The target was the NAD(P)H-dependent FMN reductase from Pseudochrobactrum.

Target sequence: MPKLYTIICATRSARHGDKFAKWFNDFAAANSDFDAELVDLAEVKLPFFDESTHPRAQKYEHEHTKKWSKLIDAGDAFVFVIPEYNYSPPAEFFNAVNFLNTEWNYKPAAIMSYGGVSGGLRSAQVARSHLSTLRMMPLPEGIPLPNYPQFLNENGEFVATEMVEASAKTVLAELKVWNDGLQTIRNK

Starting nanobody, numbered sequentially along the chain: QVQLQESGGGLVQAGGSLRLSCAASGSILSGYAMGWYRQAPGKEREFVAGIIDPDNIDYADSVKGRFTISRDNAKNTVYLQMNSLKPEDTAVYYCAVLAGVAVGFLIGELRYAAYWGQGTQVTVSS

Every structure and binding outcome described here came from calculation, not from experiment.

The first candidate combined p.Tyr32Phe in the binder's CDR1 with p.Leu106Met in CDR3. Tyr32 had hydrogen-bonded to the target's Pro144 backbone and lain against Pro144, Pro146 and Met163, while Leu106 had rested on target Pro140 and Glu141. Computed binding went down, and no reliable pose emerged. Losing the tyrosine hydroxyl was a plausible cause, but the two swaps could not be separated.

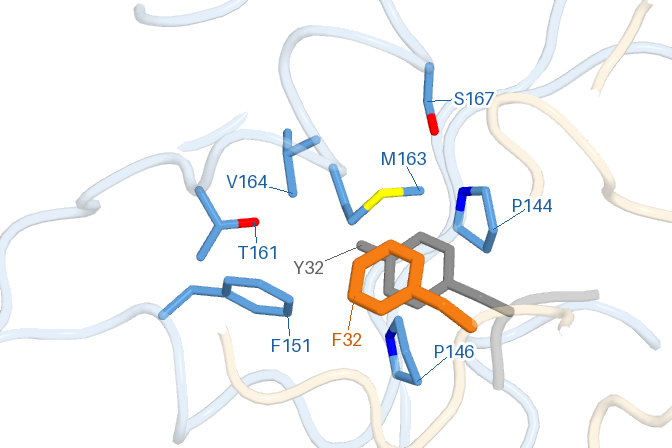
The p.Tyr32Phe swap, with the old side chain in gray, the new one in orange, and target residues including Pro144, Pro146 and Met163 in blue. Only one of the repeated predictions is pictured each time, with dashes for its possible hydrogen bonds; the text follows the consensus of the predictions, so the two can differ.

In CDR3, p.Ala99Ile enlarged a methyl group that had sat against Ala166 on a target helix. The calculation disfavored it. The complex could not be modelled with confidence, though a branched side chain probably needed more room than the helix left.

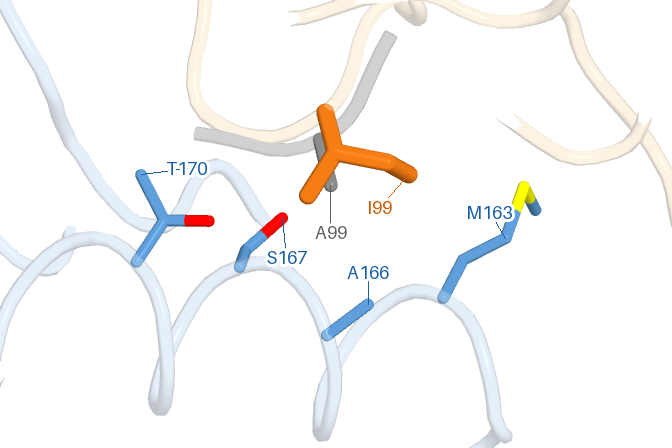
The p.Ala99Ile swap beside target Met163, Ala166, Ser167 and Thr170.

Further along the loop, p.Ala102Leu replaced an alanine whose contact had been a backbone-to-backbone hydrogen bond with target Pro140. Computed binding went up, making this the running best. Leucine kept that bond, packed against target Leu121, Glu141, Gly142 and Pro144, and added a hydrogen bond from its backbone to Gln125. Filling this partly hydrophobic hollow apparently outweighed the loss of binder Phe105's contact with Pro140.

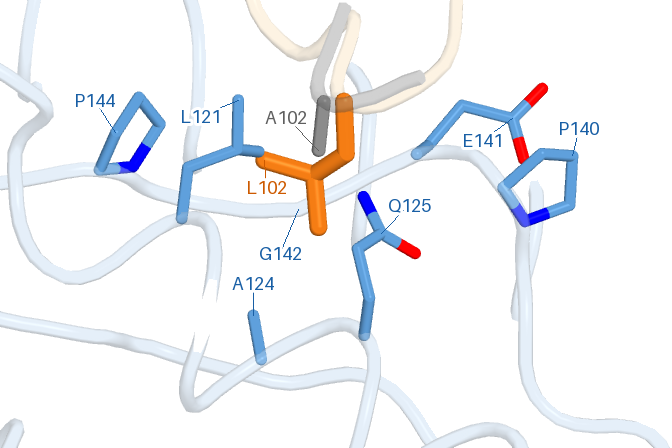
The p.Ala102Leu swap among target Leu121, Gln125, Pro140, Gly142 and Pro144.

With p.Ile28Ser, a small polar residue replaced a CDR1 isoleucine that had only grazed target Asn147 and Gln150. Computed binding stayed about level, and the swap was not kept. Serine just brushed Asn147; elsewhere, binder Ser30 gained a hydrogen bond to the target's Val117 backbone, and binder Gln1 came off target Glu162. The isoleucine's bulk seemed to contribute little.

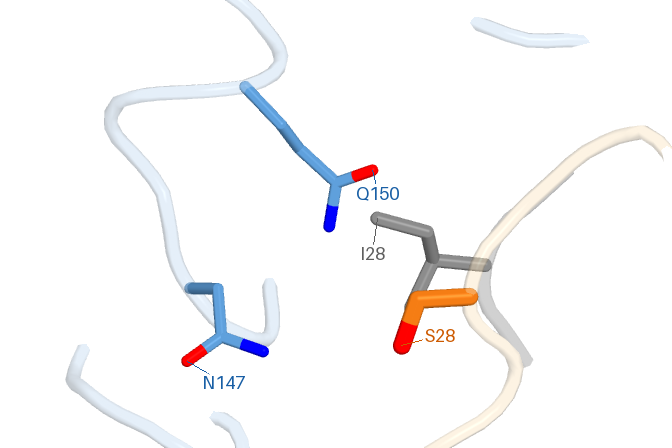
The p.Ile28Ser swap near target Asn147 and Gln150.

Next, p.Tyr32Val removed both the ring that had covered target Pro144, Pro146 and Met163 and the hydroxyl bonded to the Pro144 backbone. Computed binding fell sharply. There was no trustworthy pose to inspect, but valine was presumably too short to span that patch and could not replace the side-chain hydrogen bond.

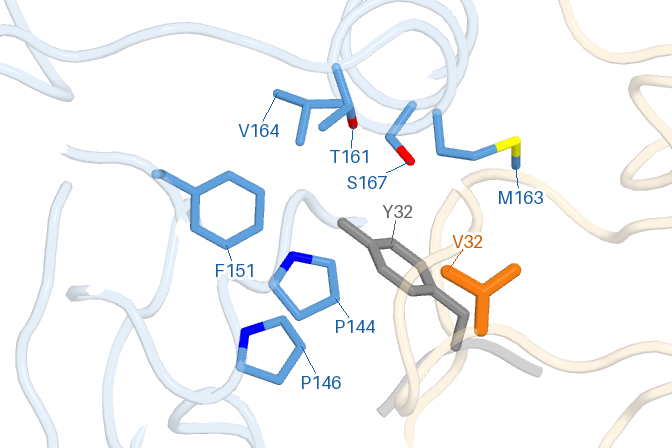
The p.Tyr32Val swap with target Pro144, Pro146 and Met163.

Another candidate paired p.Ser30Glu with p.Tyr32Asn. Ser30 had hydrogen-bonded to target Asn147, next to the proline and methionine patch occupied by Tyr32. The pair was strongly disfavored and gave no dependable pose. Loss of the tyrosine could have sufficed, judging by the valine result, so the effect of Glu30 remained unknown.

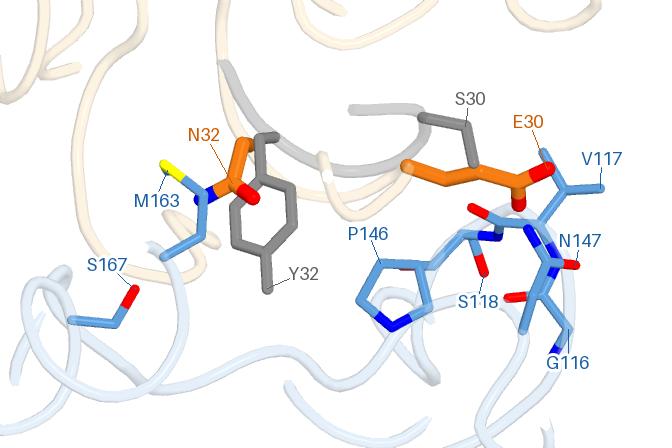
The p.Tyr32Asn and p.Ser30Glu swaps laid onto the earlier design's pose, near target Val117, Pro146, Asn147 and Met163.

The swaps p.Gly100Leu and p.Tyr115His also came together. The Gly100 backbone had hydrogen-bonded to target Gly142 and Ser167, while Tyr115 had bonded to target Glu162 and leaned on it and Met163. Computed binding went far down, leaving the binder's placement uncertain. A leucine where the loop ran so close to the target was a likely obstacle, although the histidine may have contributed.

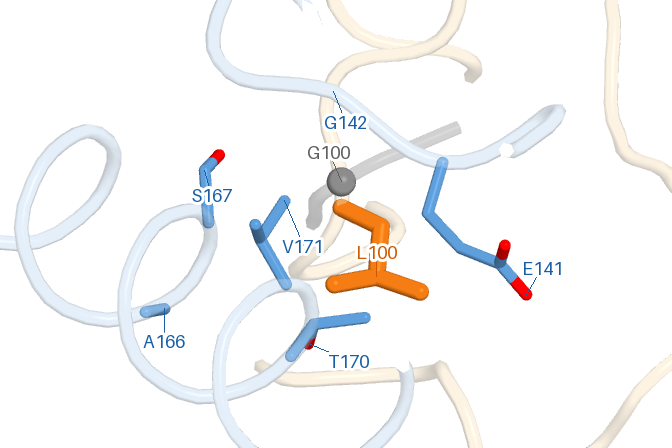
The p.Gly100Leu swap laid onto the earlier design's pose, near target Gly142, Ser167 and Thr170.

With p.Ala99Leu, the alanine facing target Ala166 changed again. The calculation heavily disfavored this candidate and settled on no convincing pose. Leucine branches farther from the backbone than isoleucine, so the shared problem was probably bulk itself.

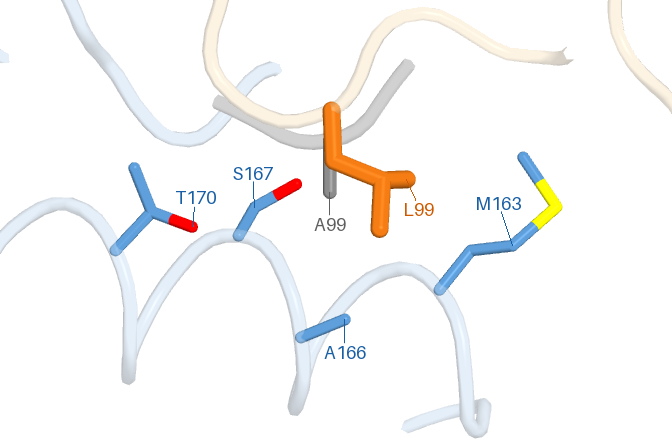
The p.Ala99Leu swap beside target Met163, Ala166, Ser167 and Thr170.

Then came p.Ile28Glu with p.Tyr115Phe. Ile28 had skimmed target Asn147 and Gln150, and Tyr115 had contacted target Glu162 and Met163, hydrogen-bonding to the former. The pair was favored, and both swaps joined Leu102 in the running best. Phe115 kept the packing without the hydrogen bond, while Glu28 made only glancing contact with Gln150. The hydroxyl thus looked dispensable, but the contacts did not explain the gain, and neither swap could be credited alone.

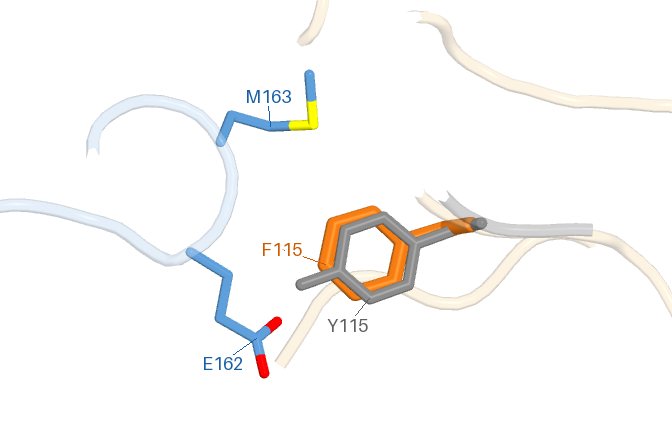
The p.Tyr115Phe swap beside target Glu162 and Met163.

The swap p.Phe115Ala then took away the ring lying on target Glu162 and Met163. Computed binding hardly moved, and Phe115 stayed. Alanine made no lasting target contact and binder Gln1 left Glu162, but binder Val2 and Ala114 settled against Glu162 and Met163, respectively. These neighbours may have compensated for the ring.

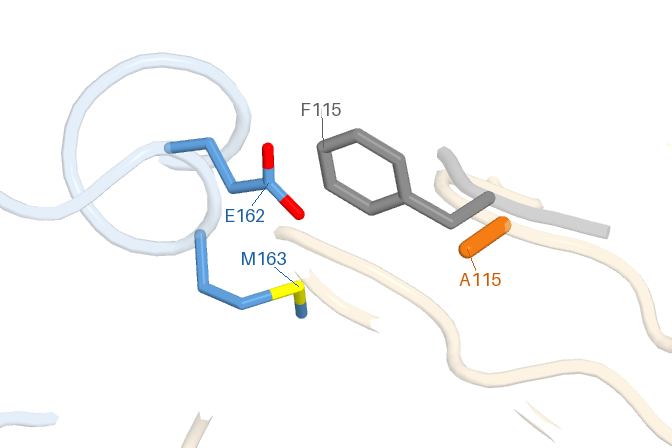
The p.Phe115Ala swap beside target Glu162 and Met163.

In CDR3, p.Ile107Leu altered a residue that had made no persistent contact with the target. Computed binding rose, and the swap was carried into the running best. Leucine made no such contact either, so direct interactions offered no explanation. An effect on the loop's shape was one possibility.

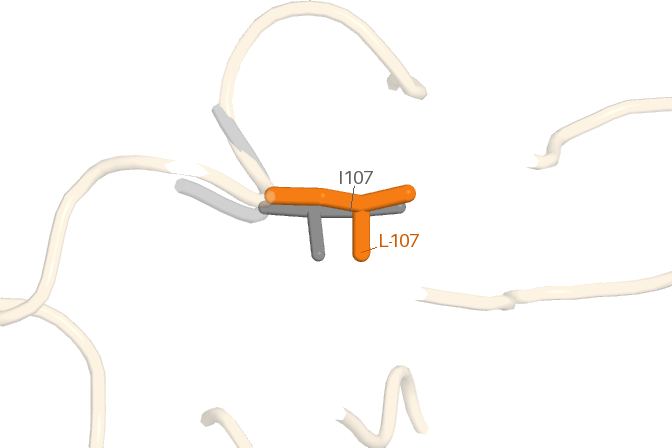
The p.Ile107Leu swap, with no target residue close enough to be drawn.

A polar side chain replaced the methyl against target Ala166 in p.Ala99Gln. This was strongly disfavored, even though glutamine packed against target Ala166 and Ser167 and hydrogen-bonded to Thr170. Taken with isoleucine and leucine, it suggested that a larger residue disturbed the loop's close fit to the helix, whatever contacts it added.

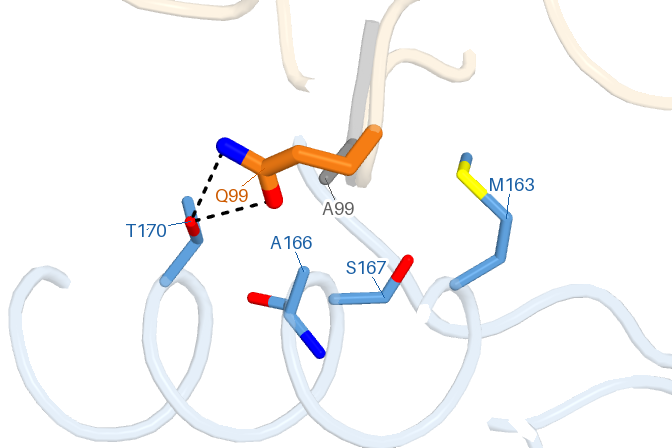
The p.Ala99Gln swap beside target Ala166, Ser167 and Thr170.

The reversion p.Leu102Ala shortened the residue that had nestled among target Leu121, Pro140, Glu141, Gly142 and Pro144, with backbone hydrogen bonds to Gln125 and Pro140. Computed binding dropped steeply. Alanine made only faint contacts, and binder Gly31 lost a backbone hydrogen bond that the running best made with target Val117. The leucine appeared to anchor the pose beyond its own neighbourhood.

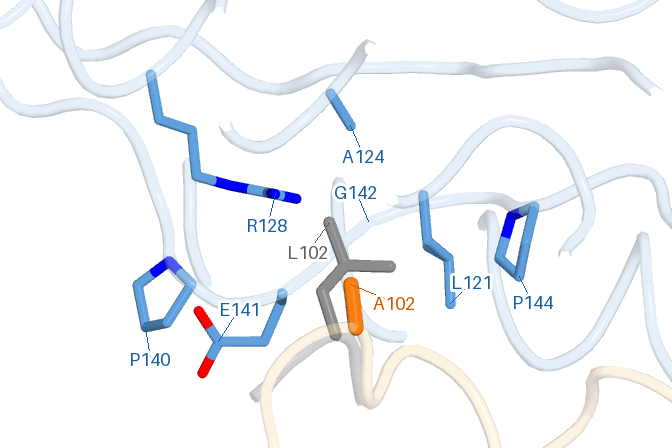
The p.Leu102Ala swap among target Leu121, Arg128, Pro140, Gly142 and Pro144.

One candidate joined p.Gly100Asn to p.Arg111His. Gly100 had made backbone hydrogen bonds to target Gly142 and Ser167, and Arg111 a salt bridge to target Glu174. Computed binding went down by a wide margin. Asn100 packed against target Glu141, Ser167 and Thr170 and hydrogen-bonded to Gly142, Ser167 and Thr170, but His111 had no steady partner. Binder Leu29, Ala99 and Val103 gained packing, while hydrogen bonds from binder Glu28, Gly31 and Leu102 to target Asn147, Val117 and Gln125, respectively, disappeared. A shifted pose, the missing salt bridge or both could have been responsible.

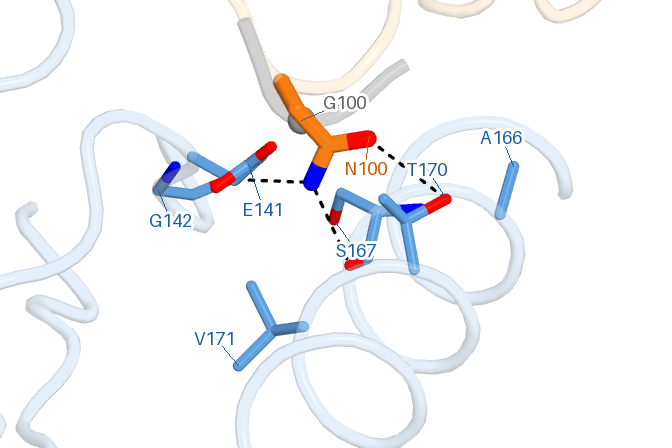
The p.Gly100Asn swap near target Glu141, Gly142, Ser167 and Thr170.

With p.Leu102Asn, an amide of similar size replaced the leucine lodged between target Leu121 and the stretch from Pro140 to Pro144. The calculation strongly disfavored it. Asparagine still touched Leu121 and Gly142 and hydrogen-bonded to target Arg128 and the Gly142 backbone, but leucine's other contacts vanished, as did the hydrogen bonds of binder Glu28 and Gly31. New polar bonds seemed a poor exchange for buried hydrocarbon.

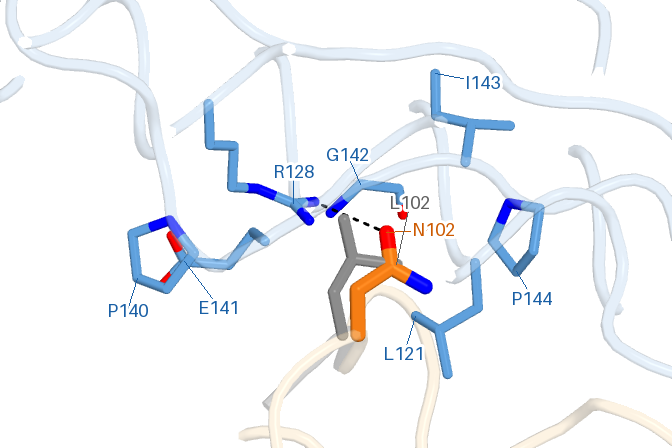
The p.Leu102Asn swap among target Leu121, Arg128, Pro140 and Gly142.

Back in CDR1, p.Glu28Asn removed the charge from a residue that had hydrogen-bonded to target Asn147 in the running best. Computed binding was essentially unchanged, and Glu28 stayed. Asparagine only brushed target Asn147 and Gln150, suggesting that neither the charge nor the bond mattered much.

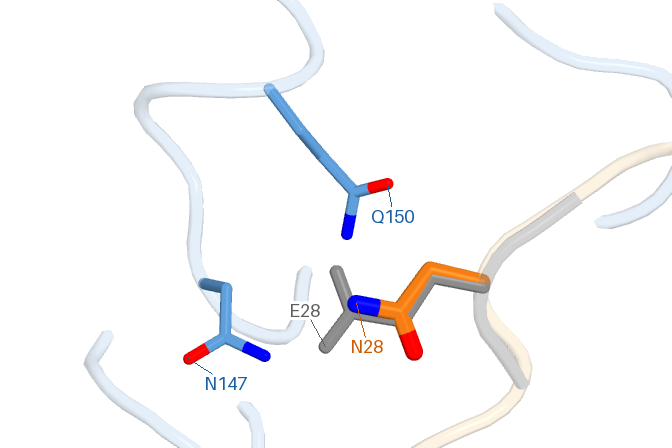
The p.Glu28Asn swap near target Asn147 and Gln150.

The best design overall carried p.Ile28Glu, p.Ala102Leu, p.Ile107Leu and p.Tyr115Phe. Its computed binding was far above that of the starting nanobody, and its interface was predicted with confidence.

Final sequence: QVQLQESGGGLVQAGGSLRLSCAASGSELSGYAMGWYRQAPGKEREFVAGIIDPDNIDYADSVKGRFTISRDNAKNTVYLQMNSLKPEDTAVYYCAVLAGVLVGFLLGELRYAAFWGQGTQVTVSS

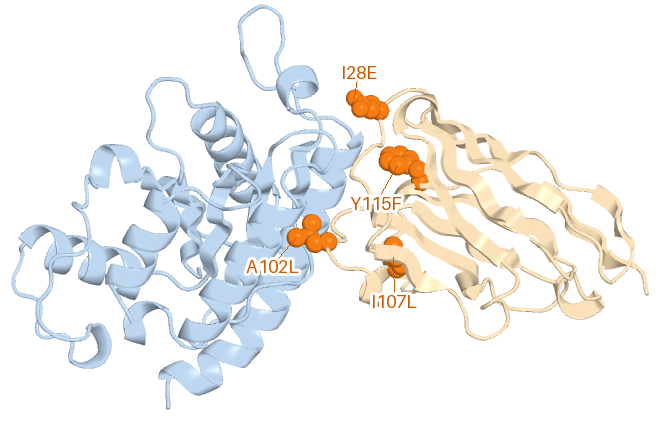
The whole final complex, with the target in pale blue, the binder in pale orange, and side chains that differ from the start as orange spheres.

Against this target, the predictions favored a binder with two anchors: a hydrophobic leucine at 102, between target Leu121 and the Pro140 to Pro144 stretch, and a tyrosine at 32, offering a ring and a hydroxyl to the patch around target Pro144, Pro146 and Met163. They also favored small residues where CDR3 hugged the target, clearly so for Ala99 and probably for Gly100, which was changed only in pairs. Binder Ser30, Leu106 and the salt-bridging Arg111 were likewise never tested alone, so keeping them was the cautious reading. Leucine was preferred to isoleucine at 107 for no visible reason, while positions 28 and 115 tolerated quite different side chains. The swaps to avoid, by the calculation, were those that added bulk at 99, gave up the tyrosine at 32, or made 102 small or polar, even when they brought new hydrogen bonds.